# Side-chain chemistry at a minibinder–glycosyltransferase interface

A surface that mixes exposed leucines and aromatic rings with lysine and arginine poses a double problem: a partner must cover nonpolar groups while accommodating the positive charges beside them. The site studied here, on a glycosyltransferase subfamily 4-like N-terminal domain-containing protein, was of this kind. All structures and binding outcomes were computational predictions, and none was measured experimentally.

Target sequence: MRRLTVVLLLPARHSGGVERSTLEIAAALVAAGHRALVVSAGGRLVQPLLDSGAEHLTLDIGRKSLLTLRHLPTLRRLFAEVGADIVHARSRLPAWLGLYAIRAMPAAQRPHWVTTVHGLNSPSRYSAVMTSGERVICVSNSVRDYVRRHYPTVPEATLQVIPRGVDVAQWKARCCCCRGGAPA

Starting 72-residue minibinder: MEDILEEFKNRVKEEIKKAKSAKDLIDFIIEAGDESLKKIEKKGGSEEAKDALFEIVFVLFAKIEGIVELYN

Structure prediction before any mutation:
């Protein structure tokens, strides 16, 4: 079975729904035989990640500062070095960094780009990054309807509703994270 | 807060005229942006005001996208 490398980009938070769902996704990826690497500022999530067999890189990509943009070359190098197949962002500033790091890579090396929309941020070009994934995971029907209303150019086929806390195998199958194909 | 955002935009417009490399322009945008963010924070600026600054920066980065490849 071919092993995938999935990089998960997280803001610097000690706890919360985004952190918990990321731990669940990472553990499920490892249990399915894949490599899961979480990039965050660290904190209480690190030890549970390591205990599950996932990996962690400490990089403060969620700090709301313009100096955070200096992590961009580091992310680009990381994605290339680990051979990232999928990069998944779950909040706005890490998503901007991930998107631009991928765009700076040679096309043949670019991982697939996935985003998850958790909340109903005020519509803006800044927030629109959360709709930029090749697959855009919406945590509820309400979130999907919000995305459709405020970002009408986003193709319907890219939007997928996967409620927070749902089976990660379902998440993987619906996101089509395997190369070049629909899930089997 | 509009004054801070407009000052930042004007500084970038002037730097575009003098910048000798994409790297220097990117570095300037990051540093000048950080100064503007600090001004917003000192005046008790809202998350909306900070988001607006980040939006300006990312719009600027999109315009110099080919230059981002040189930042490697």
């Amino acid at each position: 079975m071919r092993r995938l490398t999935v990089v998960l980009l997280l803001p610097a938070r000690h706890s919360g729904g985004v952190e918990r769902s990321t731990l669940e996704i990472a553990a499920a990826l490892v249990a399915a035989g894949h490599r899961a690497l979480v990039v965050s500022a660290g904190g209480r999530l690190v030890q549970p990640l390591l205990d599950s067999g996932a990996e962690h890189l400490t990089l403060d990509i969620g700090r709301k500062s313009l100096l955070t943009l200096r992590h961009l070359p580091t992310l680009r190098r990381l994605f290339a070095e680990v051979g990232a197949d999928i990069v998944h962002a779950r909040s706005r500033l890490p998503a901007w960094l991930g998107l631009y790091a991928i765009r700076a890579m040679p096309a043949a090396q670019r991982p697939h780009w996935v985003t998850t929309v958790h909340g109903l941020n005020s519509p803006s070009r800044y927030s629109a990054v959360m709709t930029s994934g090749e697959r855009v995971i919406c945590v509820s029907n309400s979130v999907r309807d919000y995305v459709r209303r405020h970002y009408p150019t986003v193709p319907e086929a890219t939007l997928q509703v996967i409620p927070r806390g749902v089976d990660v195998a379902q998440w993987k199958a619906r996101c089509c994270c395997c190369r070049g194909g629909a899930p089997a | 807060m509009e004054d801070i955002l407009e000052e930042f935009k004007n500084r970038v417009k002037e730097e575009i005229k003098k910048a000798k490399s994409a790297k220097d322009l990117i570095d300037f945008i990051i540093e000048a942006g950080d100064e503007s963010l600090k001004k917003i924070e000192k005046k008790g600026g809202s998350e909306e005001a900070k988001d607006a600054l980040f939006e300006i920066v990312f719009v600027l980065f999109a315009k110099i996208e080919g230059i981002v490849e040189l930042y490697n």

In the starting model, binder helix 3 laid F54 and F58 across a patch that included target L66, L69, L93, W96 and Y126. Around it, binder E31 paired with target R70, binder E47 with target K64, and binder D51 with target K64 and R92. Each design was made from, and compared with, the current lead, meaning the best design up to that point.

## Helices 2 and 3 and the basic residues opposite

The first design carried L37E, in helix 2, and predicted affinity fell. The leucine had only grazed target K64, S65 and L66, whereas the glutamate hydrogen-bonded to the L66 backbone. That bond may not have repaid the cost of drawing a charged group partly out of water.

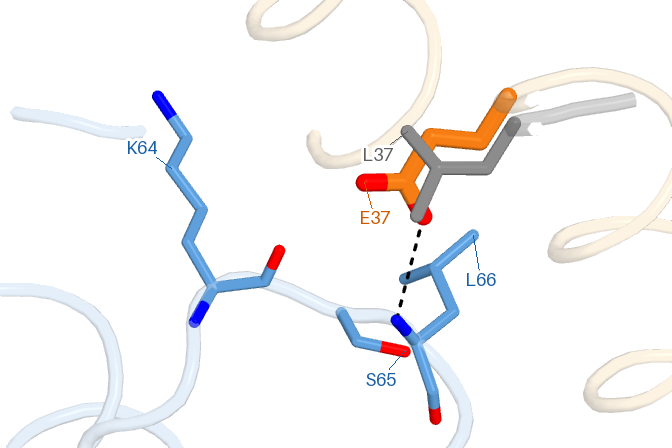
L37E beside target K64, S65 and L66, with the old side chain gray, the new one orange and target residues blue. Only one of the repeated predictions is pictured each time, with dashes for its possible hydrogen bonds; a bond that most other predictions lack is treated as absent in the text.

Combining K50N, D51V and E55I in helix 3 lowered predicted affinity sharply. Binder K50 had lain at the edge of target K64, D51 had formed salt bridges with target K64 and R92, and E55 had rested on target R125. The variant could not be placed reliably. Removing two acids opposite basic residues was a plausible cause, although the mutations were not separated.

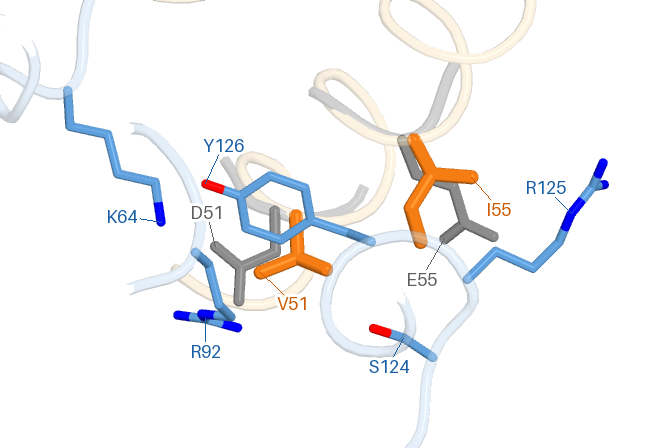
D51V and E55I, overlaid on the earlier design's pose, with target K64, R92, R125 and Y126.

With I30E in helix 2 and E65Q and V68R in helix 4, predicted affinity also fell steeply. Binder position 30 exchanged packing against target L67, L69 and R70 for a salt bridge to R70, and binder D34 lost contact with target L67. Neither new helix 4 residue engaged the target steadily. The ion pair may have been a poor substitute for nonpolar packing.

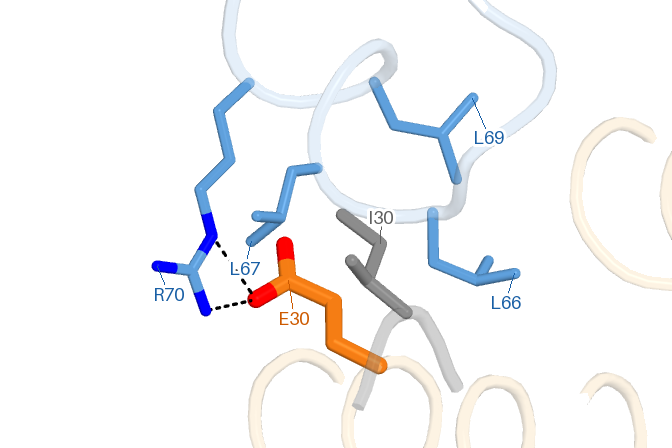
I30E among target L66, L67, L69 and R70.

The design bearing L37A, D51Y and E65T showed a large fall in predicted affinity and gave no dependable binding geometry. Of the binder residues replaced, only D51 had made substantial contacts, so the loss of its two salt bridges was the likeliest explanation, though an unproven one.

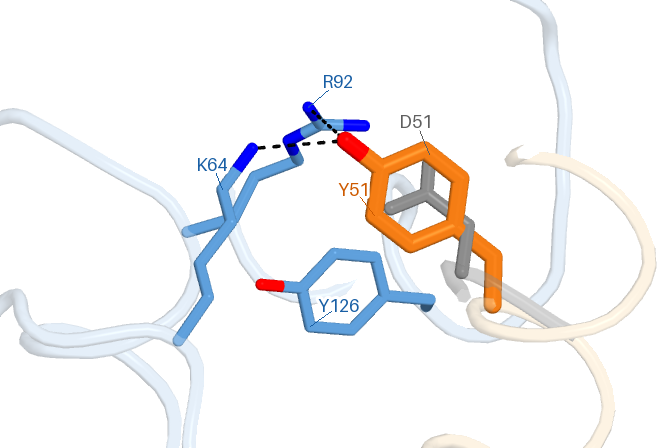
D51Y with target K64, R92 and Y126.

## The target's loops and neighbouring backbone

The single mutation D34E, in helix 2, raised predicted affinity. The aspartate had simply leaned on target L67. Glutamate kept that contact, packed against target S65, and hydrogen-bonded to both S65 and the backbone of target L66. Its extra methylene apparently brought the carboxylate within reach of polar groups where the target's loop entered a helix. This design became the current lead.

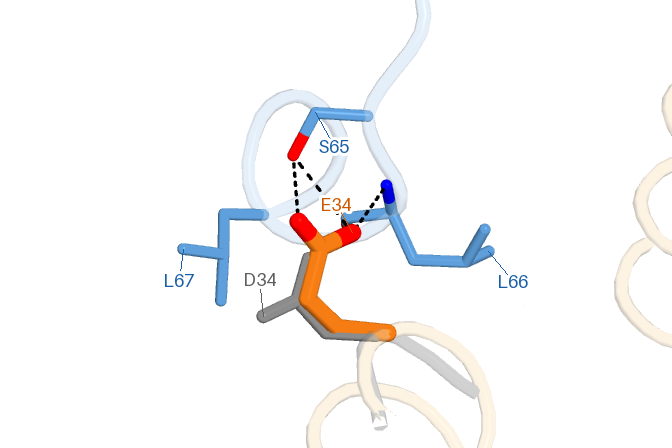
D34E beside target S65, L66 and L67.

When E55N and V59T in helix 3 were added with E69I in helix 4, predicted affinity rose again, and all three were carried forward. Binder E55 had packed against target R125 and Y126 and formed a salt bridge with R125. Asparagine instead hydrogen-bonded to the backbone of both residues and touched target S124. Binder position 59 remained marginal, position 69 had no steady partner, and a few contacts elsewhere lapsed. The backbone bonds thus offered the most visible explanation, without being isolated as the cause.

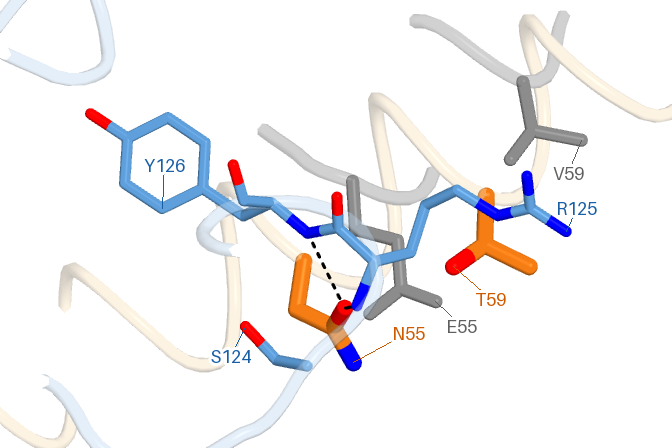
E55N and V59T facing target S124, R125 and Y126.

E41L, in helix 2, brought a fall in predicted affinity. The glutamate had only brushed target K64, and the leucine found no lasting contact. So slight a contact explained little, although longer-range attraction to the basic surface may have been lost.

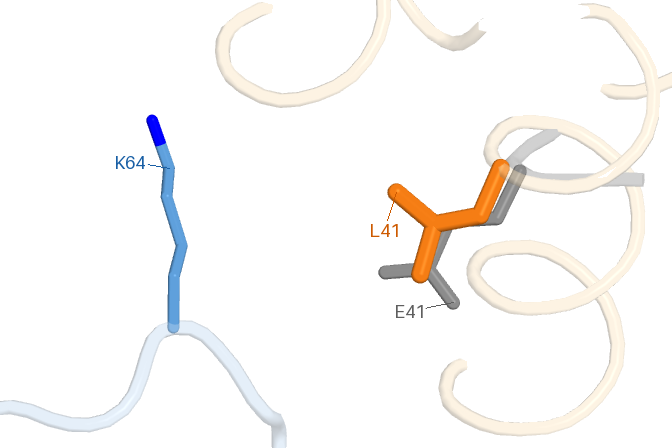
E41L near target K64.

Introducing E34Y, L37Y and F54Y together drove predicted affinity far down, and the model no longer settled on a reliable complex. Binder E34, L37 and F54 had all adjoined target S65 and L66. Three tyrosines may have crowded this short segment, but no single mutation could be blamed.

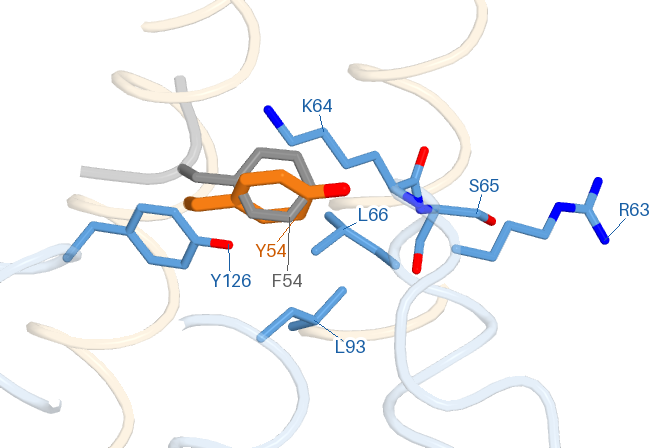
F54Y with target R63, K64, S65, L66, L93 and Y126.

Predicted affinity fell with D51L alone. The leucine packed against target Y126 but could not replace the salt bridges to target K64 and R92, and new contacts from binder Y71 to target L72 and P73 did not make up the difference. Because leucine resembles aspartate in branching but has no charge, the result suggested that this position needed its carboxylate.

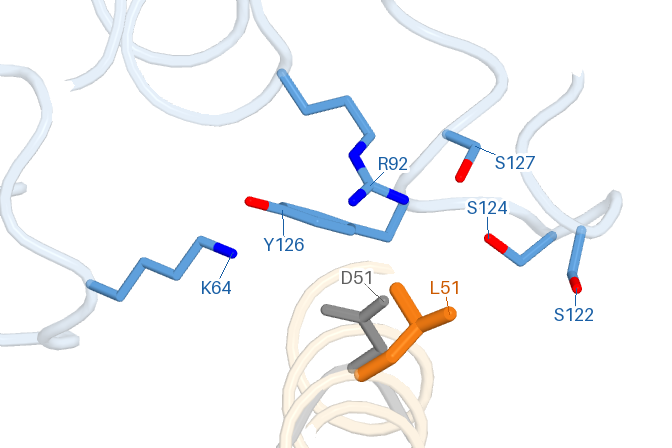
D51L among target K64, R92, S124 and Y126.

## Helix 4 and the periphery

D27N in helix 2, together with I67E and L70A in helix 4, produced a rise in predicted affinity, and the current lead took on all three. None of these binder positions touched the target steadily before or after. Elsewhere, binder I30 gained contact with target R70 while losing target L66, D51 regained target Y126, and L53 met target L66. The contacts did not directly explain the rise, which may have reflected a small adjustment of the helical bundle.

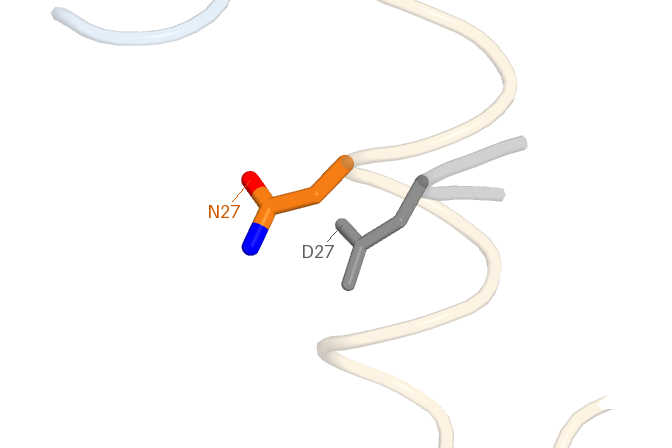
D27N, with no target residue close enough to be drawn.

The combination of N55T, E65M and Y71Q made predicted affinity fall markedly. Binder T55 kept the hydrogen bond to the backbone of target Y126 but not that to R125. Binder E65, which by now lay against target Y100 and paired with target R103, gave way to a methionine that touched both without a salt bridge. Binder Q71 lost the tyrosine's packing on target L72 and P73. Other contacts shifted in both directions, and several losses may have added up.

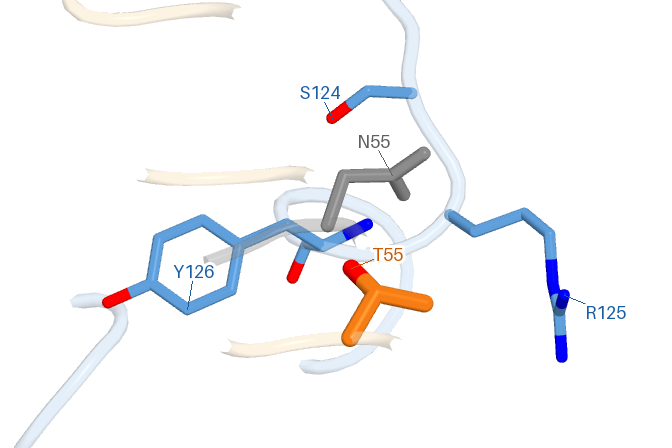
N55T beside target S124, R125 and Y126.

## The aromatic centre and its polar rim

A design with E31G, E47N and D51S fell far below the current lead in predicted affinity, and its position on the target was uncertain. The three acids had supplied the salt bridges to target R70, K64 and R92, so the result was consistent with a need for complementary charge. Glycine may also have destabilized helix 2.

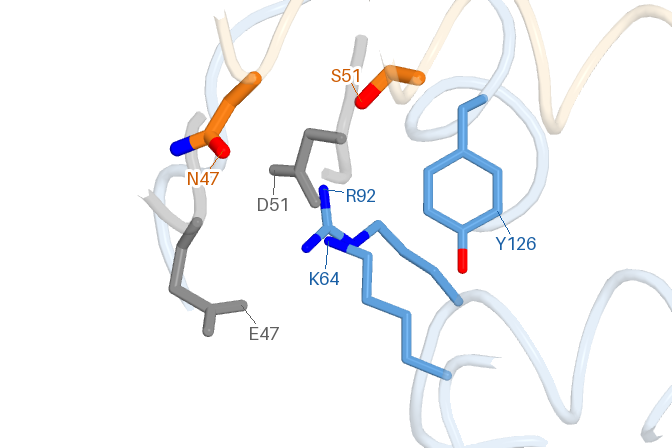
D51S and E47N with target K64, R92 and Y126.

L53K, F54H and V68I likewise caused a steep drop in predicted affinity, leaving no trustworthy model of the complex. Binder L53 and F54 had both covered target L66, with F54 also reaching target K64, S65, L93 and Y126, while binder V68 had touched target Y100. Lysine and the smaller, more polar histidine ring probably suited the nonpolar centre poorly.

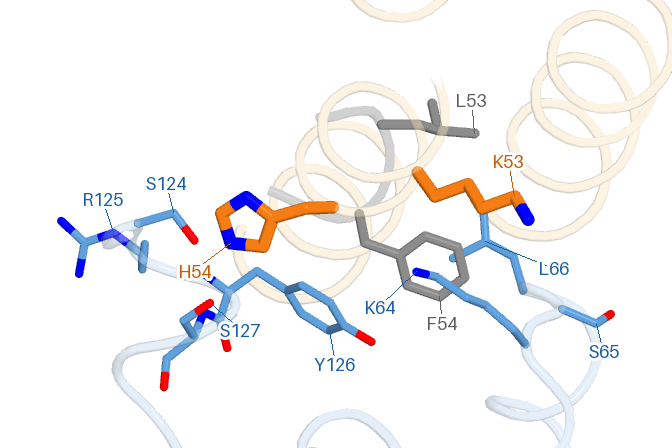
F54H and L53K, superimposed on the earlier design's pose, with target K64, S65, L66 and Y126.

For G33N, E34Q and E65Q, predicted affinity was much lower, and no binding mode emerged with confidence. Binder G33 had sat just within reach of target L66, where a side chain might not have fitted. The glutamines removed the charges facing target S65 and R103. Crowding, neutralization or both could have been responsible.

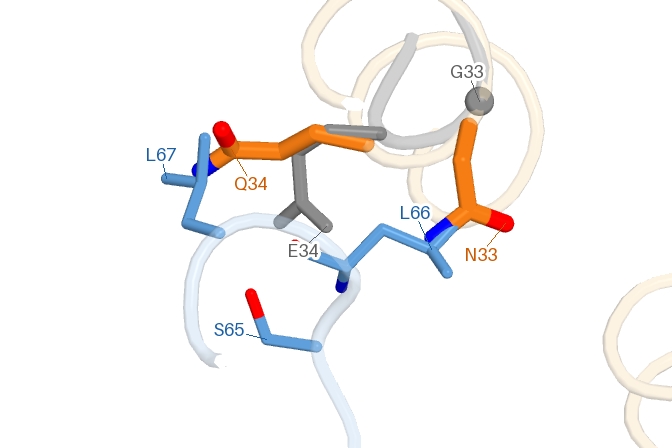
E34Q and G33N, placed on the earlier design's pose, with target S65, L66 and L67.

E34D, N55H and I69L together left predicted affinity about the same, and were not adopted. Binder D34 again touched only target L67, H55 packed on target R125 and bonded to its backbone, and binder L69 preserved the packing on target R103 and A104. Given the earlier gain from D34E, the contacts did not explain why reversal was tolerated here; the accompanying mutations may have compensated.

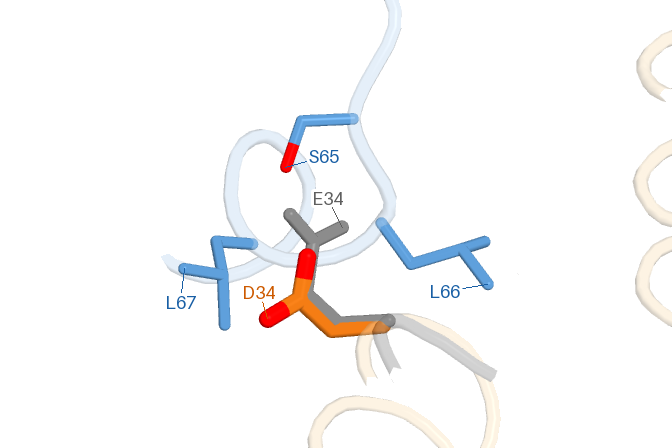
E34D beside target S65, L66 and L67.

Tested alone, F54Y made no appreciable difference to predicted affinity, so phenylalanine stayed. The ring still packed against target K64, L66, L93 and Y126, and the tyrosine added hydrogen bonds to the backbone of target K64 and S65, while binder L53 lost contact with target L66. This tolerance implied that the earlier triple-tyrosine design had suffered from E34Y, L37Y or the combination.

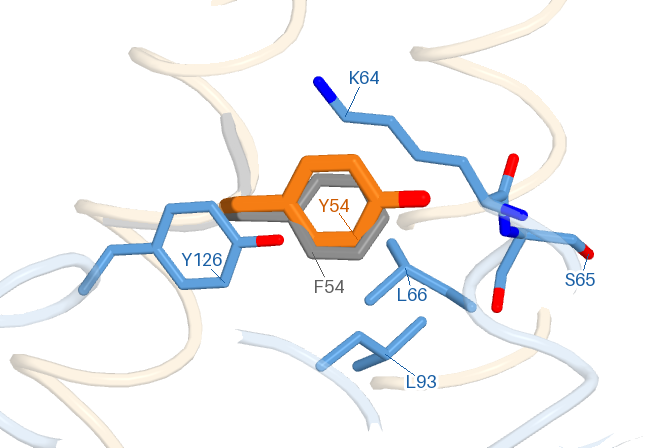
F54Y among target K64, S65, L66, L93 and Y126.

Predicted affinity held steady with E47D, in helix 3, and the current lead was retained. The shorter acid lost its salt bridge and only skimmed target K64. That bridge appeared dispensable, perhaps because binder D51 paired with the same lysine and the negative charge remained nearby.

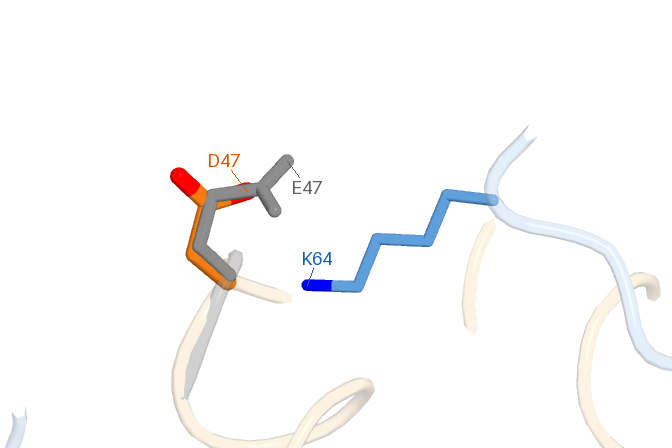
E47D near target K64.

E65D, in helix 4, also left predicted affinity essentially unchanged and was not carried forward. Aspartate kept the salt bridge to target R103 but lost the packing against target Y100, suggesting that this packing contributed little.

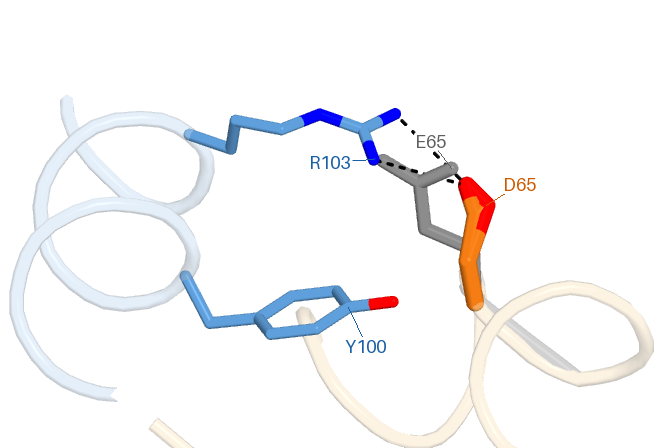
E65D with target Y100 and R103.

## The interface as a whole

The best design overall carried D27N, D34E, E55N, V59T, I67E, E69I and L70A. Its predicted affinity was far above that of the starting design, and its interface was modelled with confidence.

Final sequence: MEDILEEFKNRVKEEIKKAKSAKDLINFIIEAGEESLKKIEKKGGSEEAKDALFNIVFTLFAKIEGEVIAYN

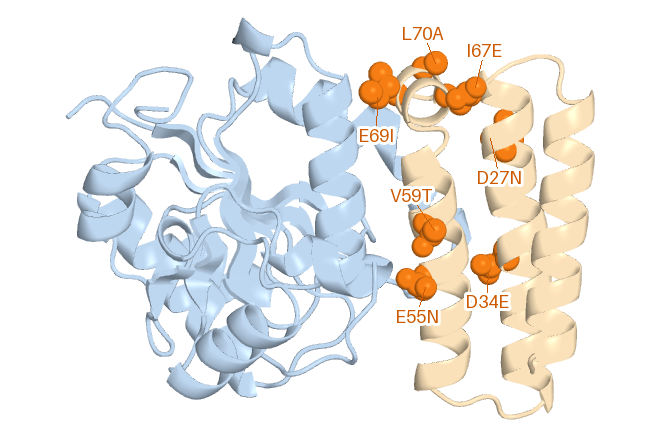
The whole final complex, with the target pale blue, the binder pale orange and side chains that differ from the start as orange spheres.

The predictions favored a nonpolar centre bordered by acids and hydrogen-bonding groups. Binder F54, F58 and F61, supported by I30, L53 and V57, covered the target's leucines and aromatic rings, although F58, F61 and V57 were never varied. Position 54 accepted either phenylalanine or tyrosine. On helix 4, binder V68, I69 and Y71 extended the packing to target Y100, A104, L72 and P73.

At the rim, the clearest preference was for an acid at binder position 51, between target K64 and R92. Binder E31 paired with target R70, and positions 47 and 65 accepted either acid. Glutamate at binder position 34 and asparagine at 55 reached the target's backbone, though the benefit of the former appeared to depend on context and the latter was never tested alone.

The predictions disfavored leucine in place of binder E41 or D51, and glutamate in place of L37. With less certainty about individual residues, they also argued against removing several acids at once, putting charged or more polar groups into the nonpolar contacts, and adding several bulky side chains around target S65 and L66.